Designing a minibinder against a PIN domain protein from Thermoprotei

This site on a Thermoprotei PIN domain-containing protein posed a problem of mixed chemistry. Methionine, leucine and aromatic side chains lay among charged ones, so a binder had to cover greasy surface without stranding charges away from water. All structures and binding effects here were predicted by computation, not measured in experiments.

Target sequence: MEKSVIVDTYTILAMAYGELTKRGEEVMSGIRSGIYEGVIPSTVVFEFIVHWLRSKIPSLKSIDEARTFLFTYFKVNELTSDDFIESAKIKKEGDEILAKEMNGRRLSIVDSTIIHLAKKLGVGIITGDKDLTLVARKLGVEIIW

Starting binder, 93 residues: MELLKDEGDYKIYEDTAPMPGSEDGEMITLDLEVEITDDNVYVKVYEVDADGEETLVYDQVYDRADVPVDEKLVGDLEFLSEVVTALLHEARQ

Backbone model:
């Protein structure tokens, strides 16, 4: 009935550019209808808006449209300072995991908050991002993709 | 999203989907009327009620360079349908 999933910026951008996979479309449709609760940390809001400011997303003409889109479909989890402290621990672990597997790569601050939130809430992450997927799985977080 | 009419540079698409958060199955139907020119793609979005009456609820102009015809256009229209639905939902709260 009500299953929460964490949605990352990669997946929202795929939606915005019409590039979701078939499976991604099914999950996002469930978020729209309320079958799933799509949760985003406020860092994802930040990252999505930065992308919109830098690049064209043809179907979003204003920041107000981008804001309404995000807040209509997703539940924003406002991150506290304690959430950032825990996310920093995740980032350190993630950087170590990626250094072993993918030379020169680091886990982003945003991805660190996504993994932290998933662990905190006991829910999975929908993402097609390979670095996020690798780290999340190593830390025992389910990936839905 | 279904293609209802295709006359080359003039197309009509229709999208029917649940209203956001409508676990009880409330649906919204949007018709997207598309006119493709050399420089622009014009889109008018109509809400279609149960009696088939159309109301213009949104319009937009894409720069043709930003929206290659074919697959990219359909993806942009699918997302536009999501955006317009969100705008209507917000306005009705």
């Amino acid at each position: 009935m009500e299953k929460s999933v964490i949605v990352d910026t990669y997946t929202i951008l795929a939606m915005a550019y019409g590039e979701l996979t078939k499976r991604g479309e099914e999950v996002m449709s469930g978020i729209r209808s309320g079958i799933y609760e799509g949760v985003i940390p406020s860092t994802v809001v930040f990252e999505f808006i930065v992308h919109w400011l830098r690049s064209k997303i043809p179907s979003l003409k204003s920041i107000d449209e981008a804001r309404t889109f995000l807040f209509t479909y997703f539940k924003v989890n406002e991150l506290t300072s304690d959430d950032f402290i825990e996310s920093a621990k995740i980032k350190k672990e993630g950087d170590e995991i990626l250094a072993k597997e993918m030379n020169g790569r680091r886990l982003s601050i945003v991805d660190s908050t996504i993994i932290h939130l998933a662990k905190k809430l006991g829910v999975g992450i929908i993402t097609g991002d390979k670095d996020l997927t690798l780290v999340a799985r190593k830390l025992g977080v389910e990936i839905i993709w | 999203m279904e293609l209802l009419k295709d006359e080359g540079d003039y197309k009509i698409y229709e999208d029917t989907a649940p209203m956001p958060g409508s676990e009880d199955g409330e649906m919204i139907t949007l018709d997207l009327e598309v006119e493709i020119t050399d420089d622009n793609v014009y889109v008018k979005v109509y809400e279609v009620d149960a009696d088939g009456e159309e109301t213009l609820v949104y319009d937009q102009v894409y720069d043709r360079a930003d929206v290659p015809v074919d697959e990219k256009l359909v993806g942009d229209l699918e997302f536009l349908s999501e955006v317009v639905t969100a705008l209507l939902h917000e306005a009705r709260q």

The binder met the site mainly through helix 1, with further contacts from strand 2, strand 5 and nearby loops. Each trial changed the best binder so far, called the parent.

Trial 1 made A86T in the helix, where alanine rested against target T68, T72 and Y73. The modelled interface deteriorated. Threonine touched target F69 and T72, and binder P20 lost its contacts with target T72 and Y73. The branched side chain probably needed more room than was available.

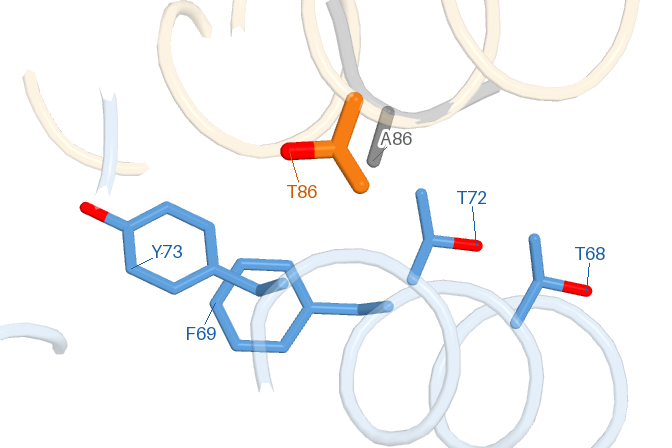
A86T is shown with the old side chain in gray, the new one in orange, and target T68, F69, T72 and Y73 in blue. These views use one predicted model apiece and draw its polar contacts as dashes; a bond that most other predictions lack is treated as absent in the text.

Trial 2 was A17L/Y62F. Binder A17 on strand 2 grazed target R32, while Y62 on strand 5 lay against target P58 and hydrogen-bonded to S59. The pair made the modelled interface deteriorate. Leucine found no steady partner, phenylalanine kept only the P58 contact, and binder P18, G21 and S22 lost backbone hydrogen bonds to the target. Either change could have been responsible.

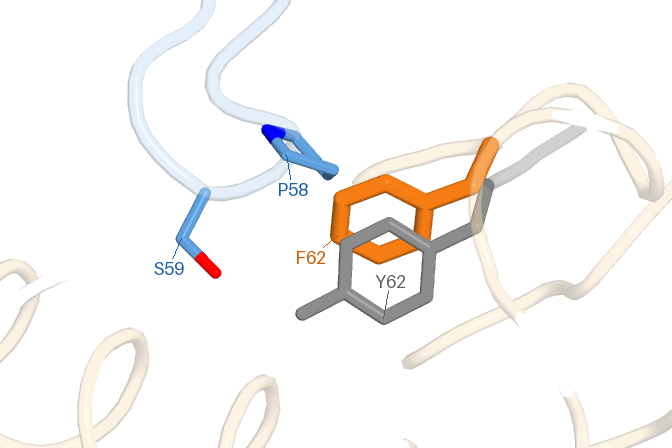
Y62F is shown beside target P58 and S59.

Trial 3, L87F, replaced a helix leucine that sat against target E65 and T68. The modelled interface deteriorated sharply. The binder could no longer be placed reliably, so a poor fit for the larger ring was only a guess.

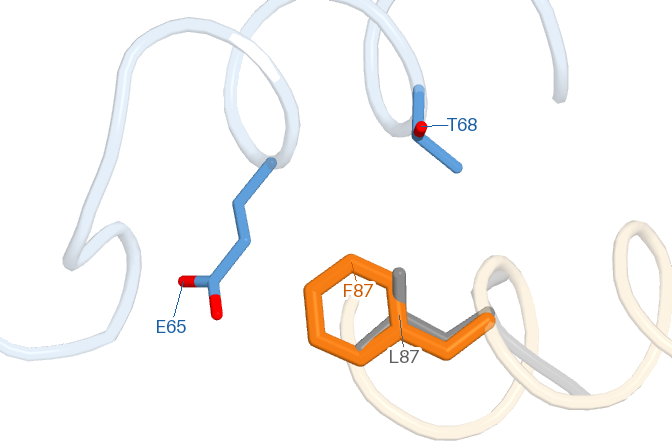
L87F is shown with target E65 and T68.

In trial 4, D15H/P18G altered strand 2. The aspartate brushed target R32, and the proline touched target S33 while its backbone hydrogen-bonded to R32. A large deterioration of the modelled interface followed, with no dependable arrangement to inspect. Glycine may have loosened the strand, but its effect was not separated from the histidine's.

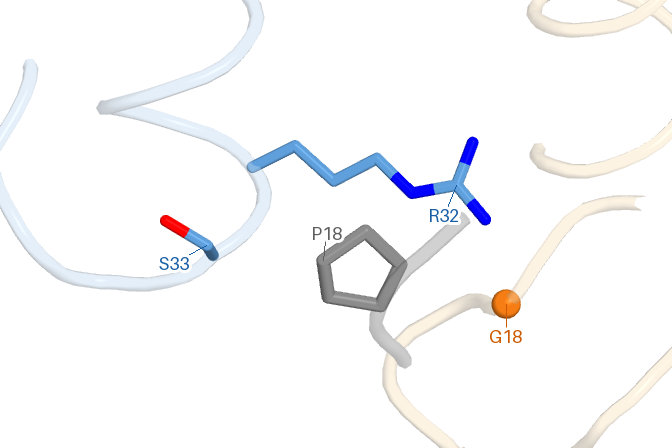
P18G is shown near target R32 and S33, with the variant overlaid on the parent's pose.

Trial 5 combined V61S/L87K. The strand 5 valine hydrogen-bonded through its backbone to target K61, and the leucine contacted target E65 and T68. Here the modelled interface deteriorated. Serine kept the backbone bond, while lysine formed a salt bridge with E65 but left T68. Binder Y58 also lost its hold on E65, so the new charge pair may have cost more than it supplied.

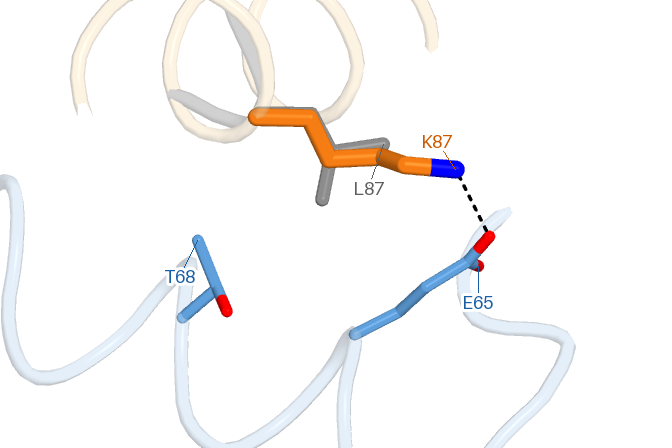
L87K appears alongside target E65 and T68.

Trial 6, A86Y/L87R, changed helix neighbors that together covered target E65, T68, T72 and Y73. The modelled interface deteriorated severely, and no trustworthy complex emerged. Two larger side chains plausibly crowded this end of the helix.

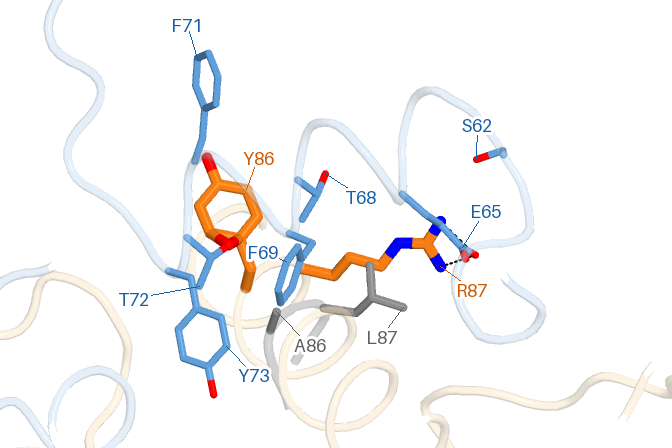
A86Y/L87R is shown among target residues including E65, T68, F69, T72 and Y73.

Trial 7 introduced Y58R/E78W. The strand 5 tyrosine touched and hydrogen-bonded to target E65, and the helix glutamate sat near target E25. The modelled interface improved, and this design became the parent. Arginine formed a salt bridge with E65, hydrogen-bonded to the backbone of target S59, and lay along target K61 despite their shared charge. Tryptophan settled against target M15. Binder D59 and Q60 gained hydrogen bonds to the target, while G21 and S22 lost theirs. Replacing an acid-acid repulsion with a nonpolar contact probably helped, as might the new polar network, but neither change was tested alone.

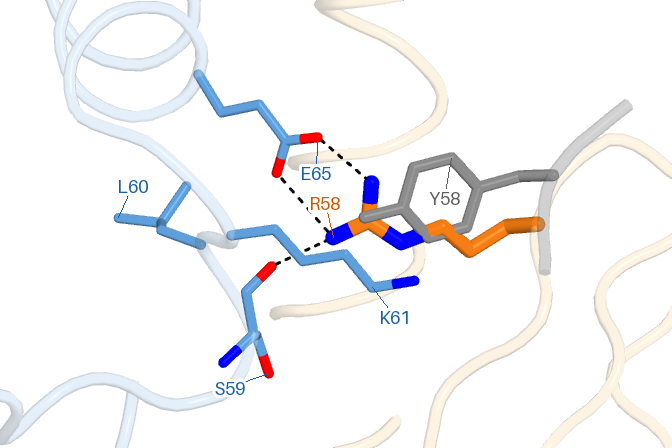
Y58R is shown with target S59, L60, K61 and E65.

Trial 8 made K72Y/L87H in the helix. The lysine only skimmed target Y17, while the leucine still leaned on target E65 and T68. Against the new parent, the modelled interface deteriorated greatly. Tyrosine made no lasting contact and histidine hardly reached the leucine's partners, suggesting that packing was lost with nothing in return.

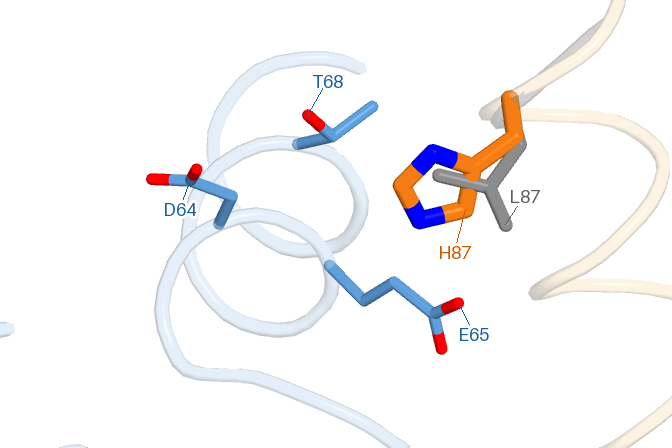
L87H is shown near target D64, E65 and T68.

Trial 9 was G75E/L80E, also in the helix. The glycine lay just within reach of target M15, A16 and G18, and the leucine brushed target S59. The modelled interface deteriorated badly, leaving the binder's position uncertain. Two added acids beside a largely uncharged patch may have been costly to take out of water.

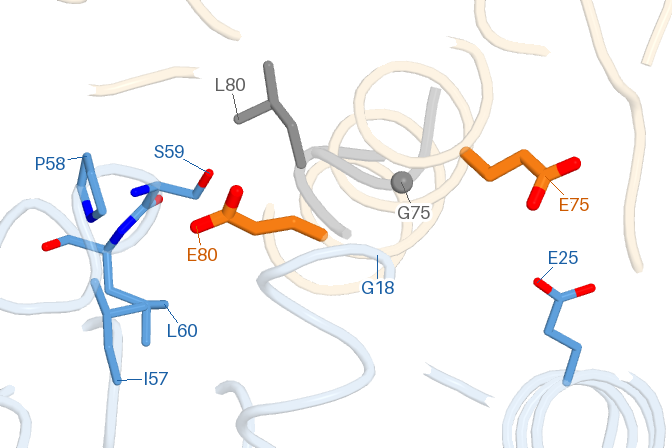
G75E/L80E is overlaid on the parent's pose, with target G18, E25, I57, P58, S59 and L60.

Trial 10 applied D76M/S81R to the helix. The aspartate lightly touched target A16, Y17 and S59, and the serine hydrogen-bonded to target R32. The modelled interface was essentially unchanged, so the parent stayed. Methionine rested on Y17 and binder K72 gained a salt bridge with target E19, but arginine put a positive charge beside R32. Gains and losses may have cancelled.

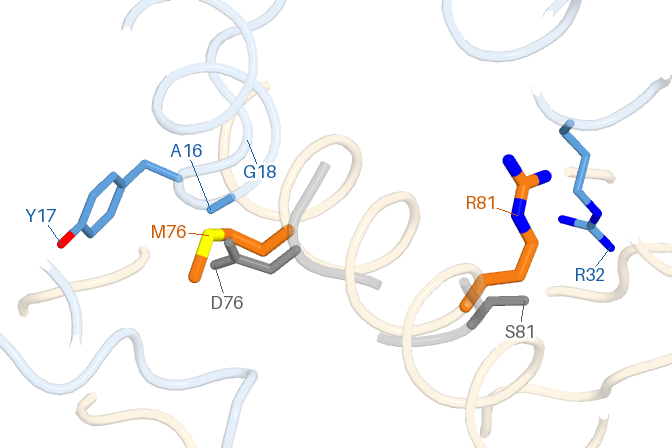
D76M/S81R appears with target A16, Y17, G18 and R32.

Trial 11, H89Q, changed a histidine near the helix end that grazed target T72. The modelled interface held steady, and the change was not kept. Glutamine made the same glancing contact, as might be expected at a peripheral position.

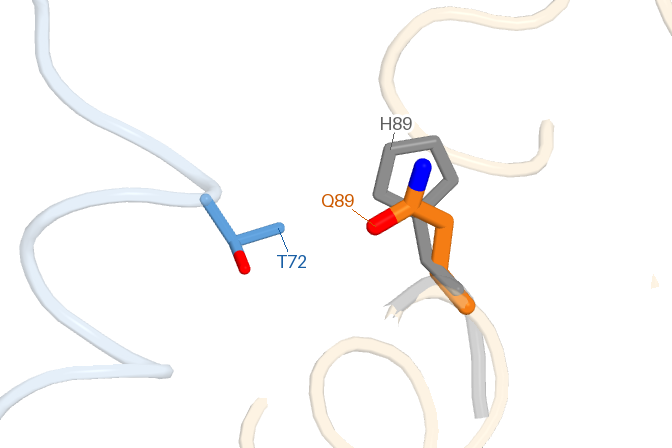
H89Q is shown next to target T72.

Trial 12 tested L87H alone, again replacing the leucine against target E65 and T68. The modelled interface deteriorated. Histidine retained only a faint contact with T68, supporting the idea that leucine's nonpolar shape suited this spot. The decline was smaller than in trial 8, which suggested that K72Y had added harm there.

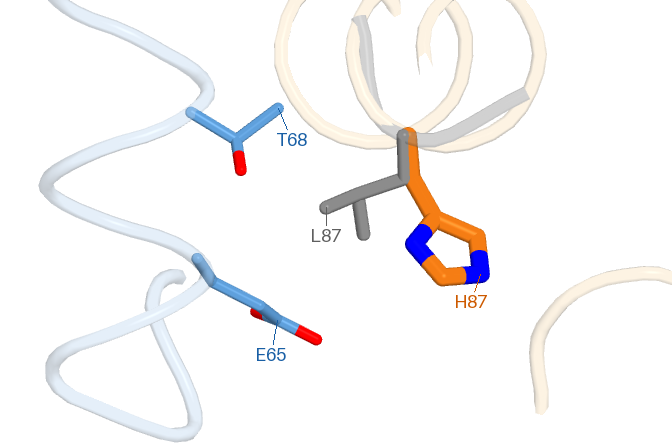
L87H is shown beside target E65 and T68.

Trial 13 made D15N on strand 2, where the parent's aspartate formed a salt bridge with target R32. This left the modelled interface about the same, and the parent was retained. Asparagine had no consistent partner, but binder A17 now rested on R32 and binder H89 on target T72. The salt bridge was apparently dispensable, or these contacts compensated.

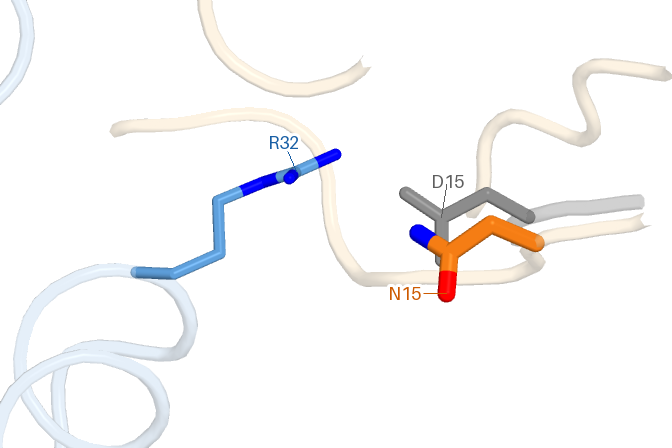
D15N is shown with target R32.

Trial 14 paired R58K/F79L. The arginine engaged target S59, K61 and E65, while the helix phenylalanine nestled among target M15, A16, I57, S59, L60 and F69. The modelled interface deteriorated steeply. Lysine kept only the E65 salt bridge, leucine no longer reached M15 or I57, and binder D59 and Q60 lost their hydrogen bonds to the target. Both a less well filled pocket and a thinner polar network could have contributed.

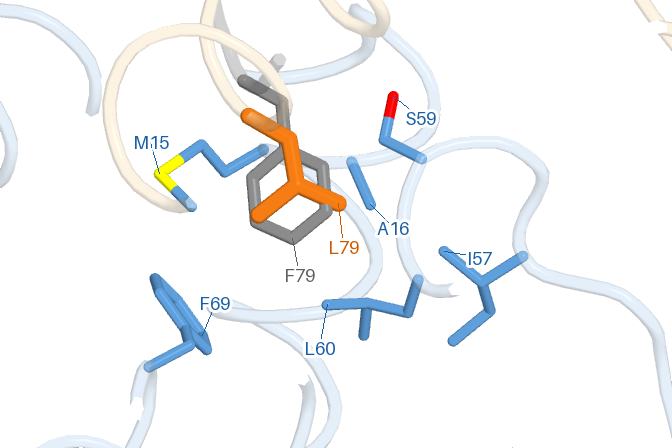
F79L is shown among target M15, A16, I57, S59, L60 and F69.

Trial 15 brought E82D/A86R into the helix. The glutamate lay against target M15, R32 and Y73, with a hydrogen bond from its backbone to Y73, and the alanine touched target T68, T72 and Y73. The result was a major deterioration of the modelled interface. Aspartate formed a salt bridge with R32 but lost M15 and the backbone bond. Arginine hydrogen-bonded to T72 but left T68, and binder P18 and P20 lost contacts. The new polar bonds apparently could not repay the disturbed packing.

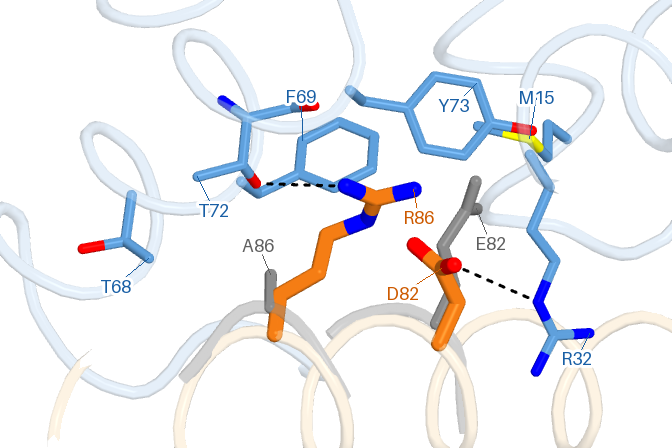
E82D/A86R appears with target M15, R32, T68, F69, T72 and Y73.

Trial 16, E82F, replaced the same glutamate against target M15, R32 and Y73. The modelled interface improved, and the change was kept. Phenylalanine preserved those contacts and the backbone bond while also reaching target M28. Binder A17 gained contact with R32, though binder P20 lost Y73. The ring probably suited the methionines and tyrosine better than an acid did, even with an arginine nearby.

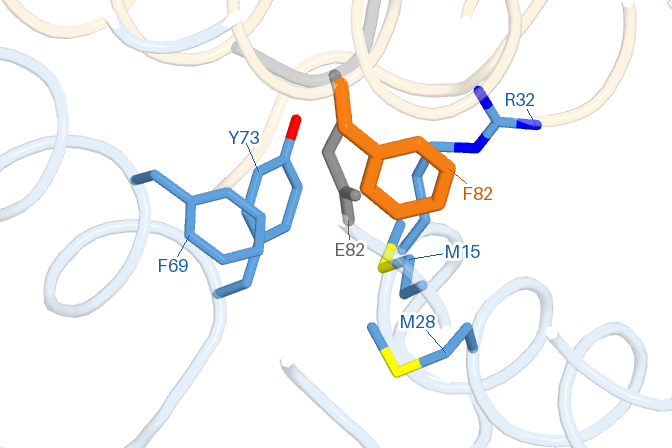
E82F is shown with target M15, M28, R32, F69 and Y73.

The best design overall carried Y58R/E78W/E82F. Its modelled interface was greatly improved over the start and was predicted with confidence.

Final sequence: MELLKDEGDYKIYEDTAPMPGSEDGEMITLDLEVEITDDNVYVKVYEVDADGEETLVRDQVYDRADVPVDEKLVGDLWFLSFVVTALLHEARQ

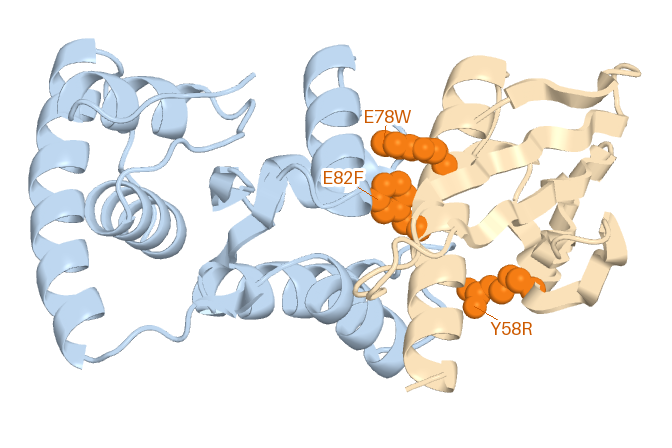
The whole final complex is shown with the target in pale blue, the binder in pale orange, and the Y58R/E78W/E82F side chains as orange spheres.

For this target, the predictions favored a helix with an aromatic face. Binder W78 and F82 covered target M15 and M28, while binder F79 reached target M15, A16, L60 and F69, with binder V83 also against L60. Farther along, they favored a small alanine at binder position 86 and leucine at 87, facing the target helix from E65 to Y73. On strand 5, the preferred design had arginine at 58, pairing with target E65 and bonding to the backbone of target S59, and tyrosine at 62 against target P58 and S59. Single changes supported the preferences at 82, 86 and 87, whereas those at 58, 62, 78 and 79 rested on paired changes. Binder positions 15 and 89 tolerated mild polar replacements.

The predictions argued against added bulk at binder position 86, rings or positive charges at 87 and, less certainly, acids at 75, 78 and 80 or a smaller side chain at 79. They did not favor adding a salt bridge at the expense of close packing.